# Minibinder mutations against Branchiostoma tRNA pseudouridine(55) synthase

Target sequence: MSPGAAVEPLSRLSRVFAVHKPVGWTSADVVRKIRAVLCTEMRSRGAQVKLRSIKLGHGGTLDCRAAGVLVLGLGKGTKQLHNLLNTTQKRYIAEGLLGKATDTYDTGGEITEEKHFDHITEDTFRQTMDTFRGEQMQVAPIYSALKVGGERMSDRVRRGETVEPKPPRPVVVHSLELLSFNPPHFQLAVTCGAGFYVRSLVHDLGHAVDSCAHMTSLCRVQQGLFTLQQALPLERWTLPDIEAAVHI

Starting binder sequence: SNPGVKIDAAEFDRELAEANKEAADFKALYERKYGRAKAAGFKAAMRLPESKYQEYVDYHKRRVRRLQERLQ

Here is the predicted structure of the unmutated complex.
Amino acid sequence: MSPGAAVEPLSRLSRVFAVHKPVGWTSADVVRKIRAVLCTEMRSRGAQVKLRSIKLGHGGTLDCRAAGVLVLGLGKGTKQLHNLLNTTQKRYIAEGLLGKATDTYDTGGEITEEKHFDHITEDTFRQTMDTFRGEQMQVAPIYSALKVGGERMSDRVRRGETVEPKPPRPVVVHSLELLSFNPPHFQLAVTCGAGFYVRSLVHDLGHAVDSCAHMTSLCRVQQGLFTLQQALPLERWTLPDIEAAVHI
Amino acid sequence: SNPGVKIDAAEFDRELAEANKEAADFKALYERKYGRAKAAGFKAAMRLPESKYQEYVDYHKRRVRRLQERLQ
């Protein structure tokens, strides 16, 4: 105990920290699990706390098929999340498959195109990637495997519901590297700004090499100051580890 | 936008100015990024950027038309 310093109750713990979201979990699932763990552990230390009184939120959705760094805000830290999301760079490692496109631009959708890819060499693929660095225009994916009202957007279109096209938006790619190229498979590392969709990058890259492609794997390895090595894995989602984690 | 919801002249002017500013910023990005390649005639490298720029131009036209239809 530090002499002369006020000791705050555990129920007022505030911070911004990172966890390693596993594939198969939604970002909301992660928040719910950690909130429950914190509630249980705070009560075991004598705190009178209700589950819903624990302010916990995430600062940048990761799709359930993606893994990696998910930044969380606890207590007053929830107020800092919006600014962090809008001002920080993100880094991803993604895998793609040449020769097949899907309506969601990833494995969650239905195949919409099949094209040959035998003409594509590593050299031509690398040269094409040059045009995807820096400032550019990107159309976000129209369709998602996420459900709206218990139903996927792609299912709504199949029933004839109108979905308005999204306009291209300015985005930035700070770095883009080819990690492996074993056709039809390839792996990329990308560092990008806000509002960037790796699914759209893979989709557009497929078209730019006179074929098509969709994303098959995604891992966020960095968001702002937080790296994957700093992010708490599932077995360390505990109050002591959250207290000790690299944080803001 | 909802075509059944009317707007007054002040709202129209404000929304039109926002749309036009966005379009000018988008055009500036396009020229900054691709102007040299376009001037040099690199047609293959320009195919996807030109398609996306045209999609934005079409979107802006629809946005302005919808605003005009809502003006009282």

However plausible, all structures and binding effects here are computed predictions, not measurements.

## L29V, Y30E and Y59M

In the starting binder, the first parent, Leu29 and Tyr30 on helix 1 touch target Gln136/Pro170 and Met137 respectively, while Tyr59 on helix 2 meets target Pro167. Does the L29V/Y30E/Y59M candidate retain less affinity than the parent?

Prediction: Yes, it retains far less. No reliable bound arrangement emerges. Smaller side chains and a charge beside the target's methionine may spoil the nonpolar fit, but the mutations' effects cannot be separated.

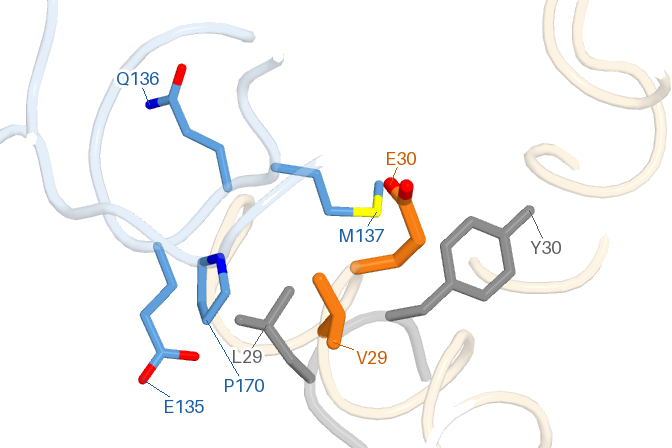
L29V and Y30E overlaid on the parent's pose, with old side chains gray, new ones orange, and target Glu135, Gln136, Met137 and Pro170 blue. Here and below, any dashes link polar atoms that lie close in one sampled model; only those that persist from model to model count as bonds in the text.

## K33T

Binder Lys33, on helix 1, lies against target Glu135 and hydrogen-bonds to the backbone there and at Arg133. Does K33T favour or disfavour binding?

Prediction: It strongly disfavours binding, leaving the binder's placement uncertain. Short, beta-branched threonine probably cannot reach the target strand, and it also suits helices poorly.

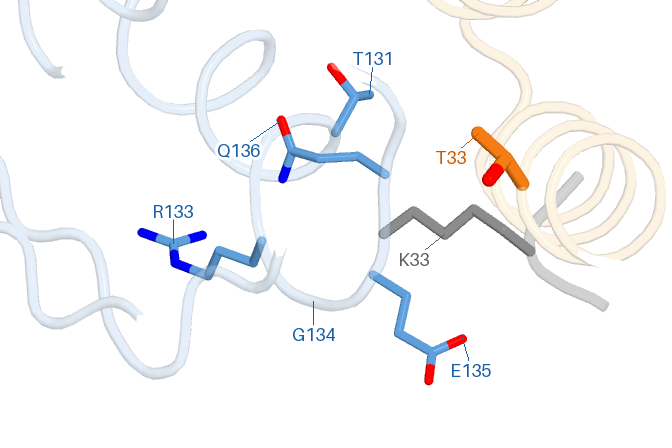
K33T beside target Thr131, Arg133 and Glu135.

## F26L

Binder Phe26, on helix 1, nestles against target Met137, Pro168, Arg169 and Pro170. What happens to binding when the binder carries F26L?

Prediction: Binding probably deteriorates sharply, and no convincing complex forms in the model. Hydrophobicity alone seems insufficient: leucine is shorter and forked, and may fail to extend across this patch.

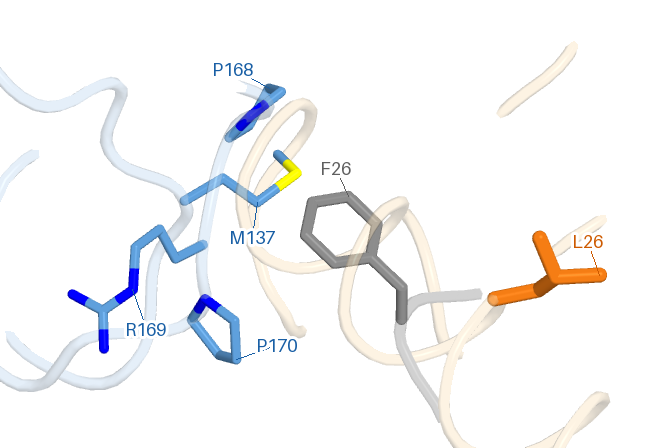
F26L overlaid on the parent's pose near target Met137, Pro168, Arg169 and Pro170.

## R32H, K52N and Y56I

Binder Arg32, on helix 1, forms a salt bridge with target Glu135. On helix 2, Lys52 touches target Met137, hydrogen-bonds to its backbone and pairs with target Asp204, while Tyr56 rests on target Pro168. Does the R32H/K52N/Y56I candidate retain less affinity than the parent?

Prediction: Yes, it retains much less, with no well-defined binding mode. Each mutation shortens a contacting side chain, so lost reach is plausible, though none can be blamed individually.

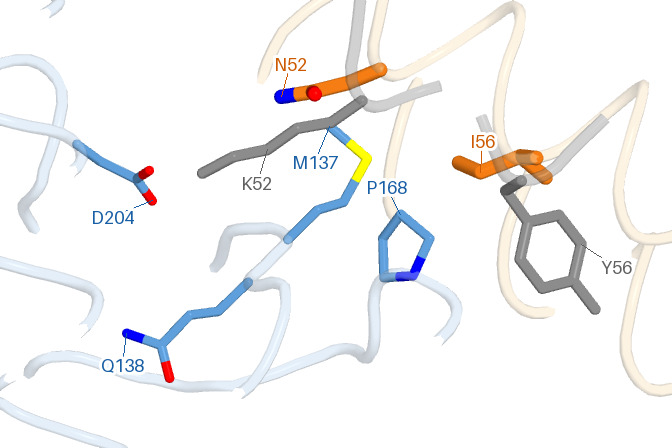
K52N and Y56I overlaid on the parent's pose near target Met137, Pro168 and Asp204.

## E55Y

Binder Glu55, on helix 2, leans against target Pro168. Does E55Y favour or disfavour binding?

Prediction: It disfavours binding heavily, and the candidate cannot be placed reliably. Aromatic rings often stack well on proline, but binder Phe26 and Tyr56 already adjoin this one, so another ring may crowd the site.

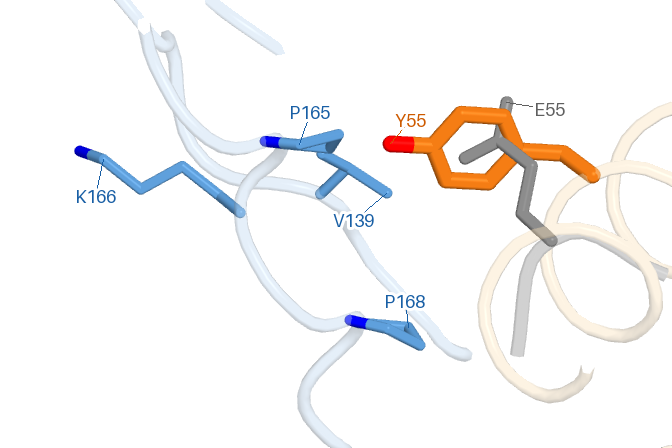
E55Y near target Val139, Pro165, Lys166 and Pro168.

## K52I

Binder Lys52, on helix 2, supplies a salt bridge to target Asp204, along with packing and a backbone hydrogen bond at target Met137. What happens to binding with K52I?

Prediction: Binding probably improves greatly, and this candidate becomes the parent. Ile52 gives up both polar interactions but contacts target Met137, Val139 and Pro168, and binder Tyr53 now reaches that methionine too. Covering this nonpolar cluster appears to be worth more than lysine's bonds, which come at the cost of stripping water from a charge.

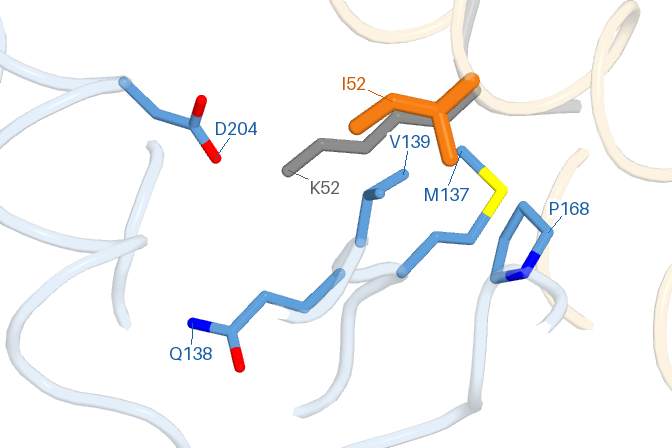
K52I among target Met137, Val139, Pro168 and Asp204.

## Y53F, K61N and R66Q

On binder helix 2, Tyr53 touches target Met137, Lys61 has no consistent partner, and Arg66 pairs with target Glu164. Does the Y53F/K61N/R66Q candidate retain less affinity than its K52I parent?

Prediction: Yes, it retains far less, and its interface is unresolved. Losing the tyrosine hydroxyl, removing the salt bridge or weakening the helix with asparagine could each contribute.

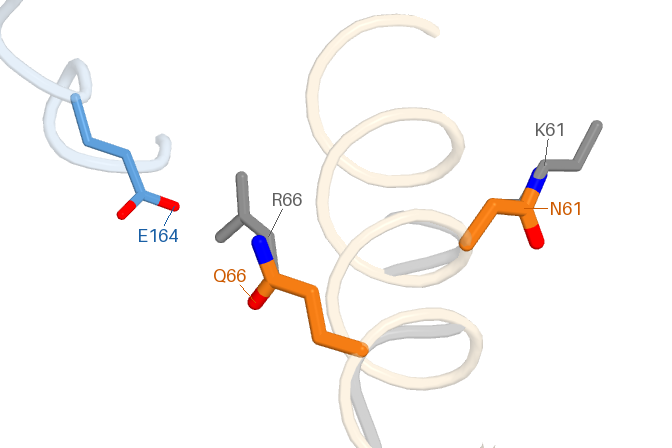
R66Q and K61N overlaid on the parent's pose, with target Glu164.

## F26M

The ring of binder Phe26 still spans target Met137 and Pro168 through Pro170. Does F26M favour or disfavour binding?

Prediction: It does neither appreciably, so the parent stays. Met26 keeps target Met137 and Pro170 but loses Pro168 and Arg169, and binder Tyr34 leaves target Met137. Flexible, unbranched methionine may preserve enough reach where leucine does not, although the two are tested in different parents.

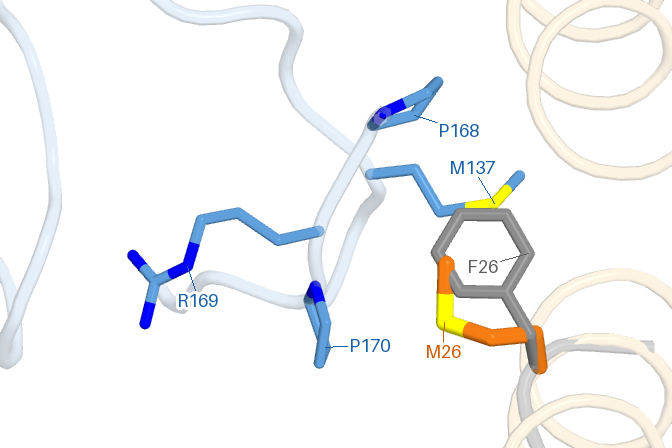
F26M against target Met137, Pro168, Arg169 and Pro170.

## F26M, K33L and F42H

In the parent, Phe26 covers that same patch, Lys33 hydrogen-bonds to the target backbone at Thr131, Arg133 and Glu135, and loop residue Phe42 makes no lasting target contact. What happens to binding with F26M, K33L and F42H together?

Prediction: Binding probably improves, and all three mutations are carried forward. Met26 touches target Met137 and Pro170, Leu33 lies along target Glu135 through Met137, and His42 reaches target Gln127 and Thr131. Binder Arg36 takes over the backbone bonds to target Thr131 and Arg133. Binder Leu29 shifts from target Gln136 to Glu135, while binder Tyr34 and Tyr53 ease away from target Met137.

Since F26M alone is neutral, the gain plausibly involves the other mutations or their combination. Position 33 apparently can do without a charge when its side chain reaches the strand and a neighbour supplies the hydrogen bonds.

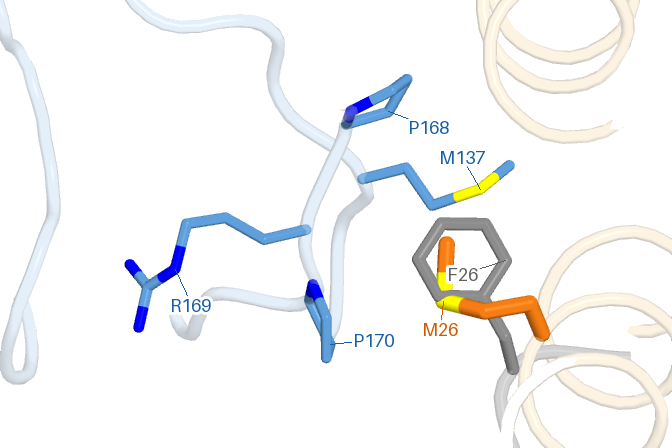
F26M beside target Met137 and Pro168 through Pro170.

## M26F, Y30V and H42L

Binder Met26 contacts target Met137 and Pro170, binder Tyr30 shares that methionine, and binder His42 meets target Gln127 and Thr131. Does the M26F/Y30V/H42L candidate retain less affinity than the parent?

Prediction: Yes, it retains much less, with no dependable fit to the target. Phenylalanine and methionine are interchangeable at position 26 in the previous parent, so suspicion falls, without proof, on the short valine or the lost histidine.

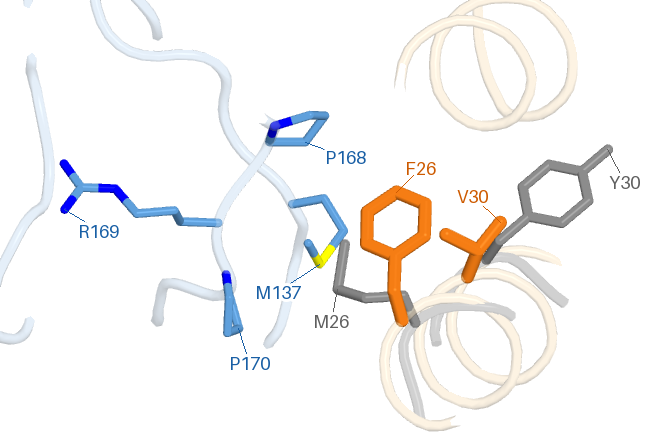
M26F and Y30V near target Met137, Pro168 and Pro170.

## R47E, L48F and Y53Q

On binder helix 2, Arg47 pairs with target Asp210, Leu48 sits against target Phe132 and Asp204, and Tyr53 grazes target Met137. Do R47E, L48F and Y53Q together favour or disfavour binding?

Prediction: They strongly disfavour binding, and no trustworthy complex results. Glutamate may repel the target's Asp210, phenylalanine may overfill leucine's space, and glutamine removes a possibly useful ring. Their individual shares are unknown.

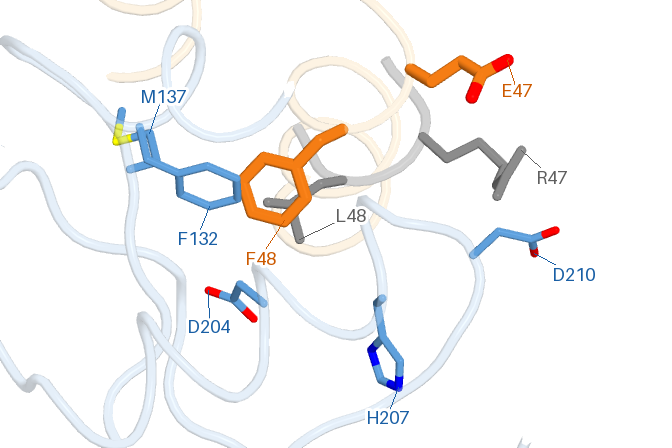
L48F and R47E near target Phe132, Asp204, His207 and Asp210.

## Y53R

Binder Tyr53 makes only glancing contact with target Met137. What happens to binding with Y53R alone?

Prediction: Binding probably deteriorates severely, leaving no clear bound orientation. So faint a contact does not explain the loss. Tyrosine may support the binder's own fold, or a charge may be unwelcome beside the nonpolar core.

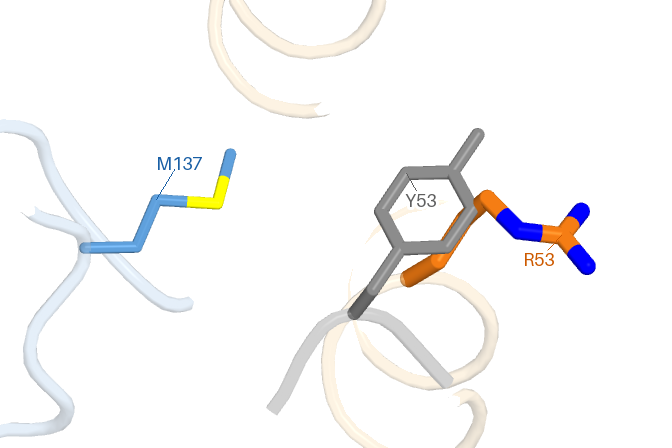
Y53R beside target Met137.

## A44S

Binder Ala44, early in helix 2, touches target Ala208. Does the A44S candidate retain less affinity than the parent?

Prediction: No, it retains about the same, and the mutation is not kept. Ser44 exchanges that contact for a hydrogen bond to target Asp210, apparently an even trade, perhaps because water competes for the same groups.

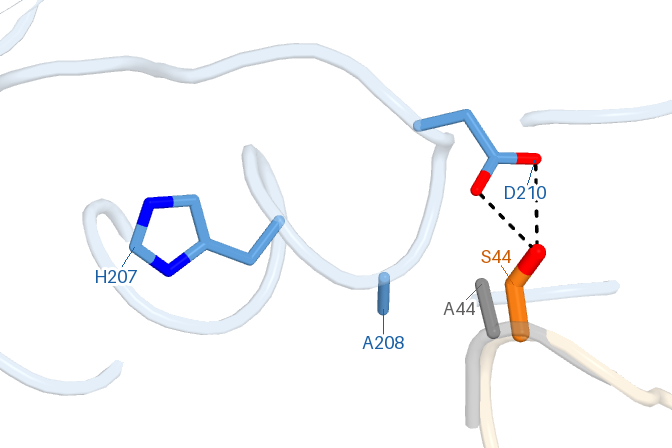
A44S near target His207, Ala208 and Asp210.

## P49H

Binder Pro49, within helix 2, only brushes target Met137. Does P49H favour or disfavour binding?

Prediction: It favours binding, and this candidate becomes the parent. His49 itself scarcely reaches target Gln136. Elsewhere, binder Met26 gains target Arg169, binder Tyr53 regains target Met137, and binder Arg62 forms a salt bridge with target Glu164. In exchange, binder Tyr30 loosens from target Met137 and binder Arg36 loses a backbone bond to target Glu135. The benefit seems indirect: proline cannot donate a helical hydrogen bond, so replacing it may let the helix settle better.

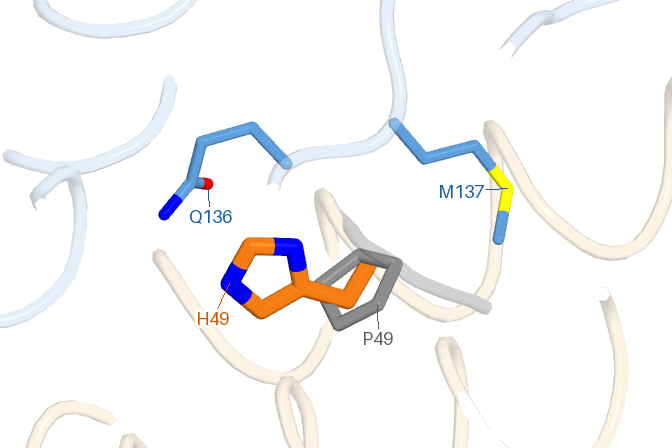
P49H beside target Gln136 and Met137.

## Y30R, A37L and A44I

On binder helix 1, Tyr30 and Ala37 skim target Met137 and Thr131 respectively, while Ala44 on helix 2 contacts target Ala208 and Asp210. What happens to binding with Y30R, A37L and A44I?

Prediction: Binding probably stays level, and the parent is retained. Arg30 and Leu37 turn the marginal contacts into firmer packing, and Ile44 keeps alanine's partners. Binder Leu29 gains target Gln136, binder Arg36 bonds to the target's Glu135 backbone, and binder His42 trades target Gln127 for a hydrogen bond to Thr128. These gains may be cancelled as binder Arg47 loses its bridge to target Asp210 and binder Ile52 leaves target Val139.

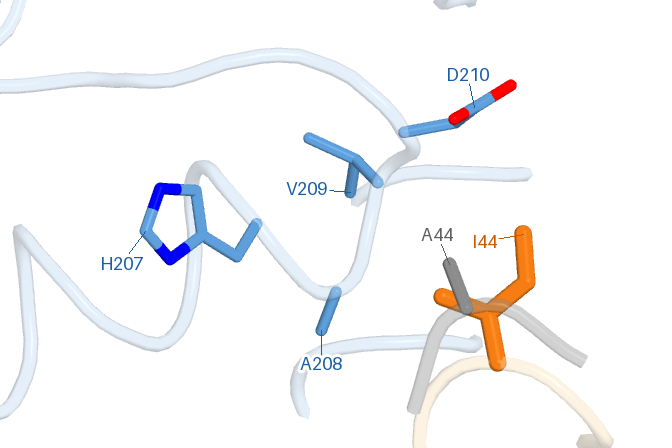
A44I beside target His207, Ala208, Val209 and Asp210.

## F26M, K33L, F42H, P49H and K52I together

The best design overall carries these mutations and is predicted to bind far better than the starting binder.

Final sequence: SNPGVKIDAAEFDRELAEANKEAADMKALYERLYGRAKAAGHKAAMRLHESIYQEYVDYHKRRVRRLQERLQ

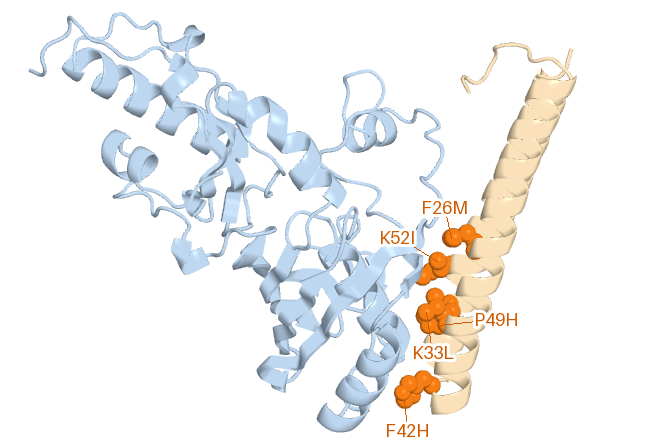
The whole final complex, with the target pale blue, the binder pale orange and side chains that differ from the start as orange spheres.

## What this target wants from a binder

The predictions favour a nonpolar centre around target Met137, Val139, Pro168 and Pro170. On the binder, that means isoleucine at 52, the clearest single gain, methionine or phenylalanine at 26, and tyrosine at 53. Binder Leu29 and Leu33 line the target strand, while Glu55, Tyr56 and Tyr59 cover the target's proline-rich loop.

Around this centre, the favoured design sets binder Arg32 against target Glu135, Arg47 against target Asp210, and Arg62 and Arg66 against target Glu164, although no candidate isolates these bridges. Binder Arg36 and His42 hydrogen-bond to the target backbone, and histidine is preferred to proline at 49.

The predictions argue against leucine at binder position 26, threonine at 33, arginine at 53 and tyrosine at 55. Position 44 appears tolerant, and extra contacts at the rim bring no expected benefit when established ones are lost in return.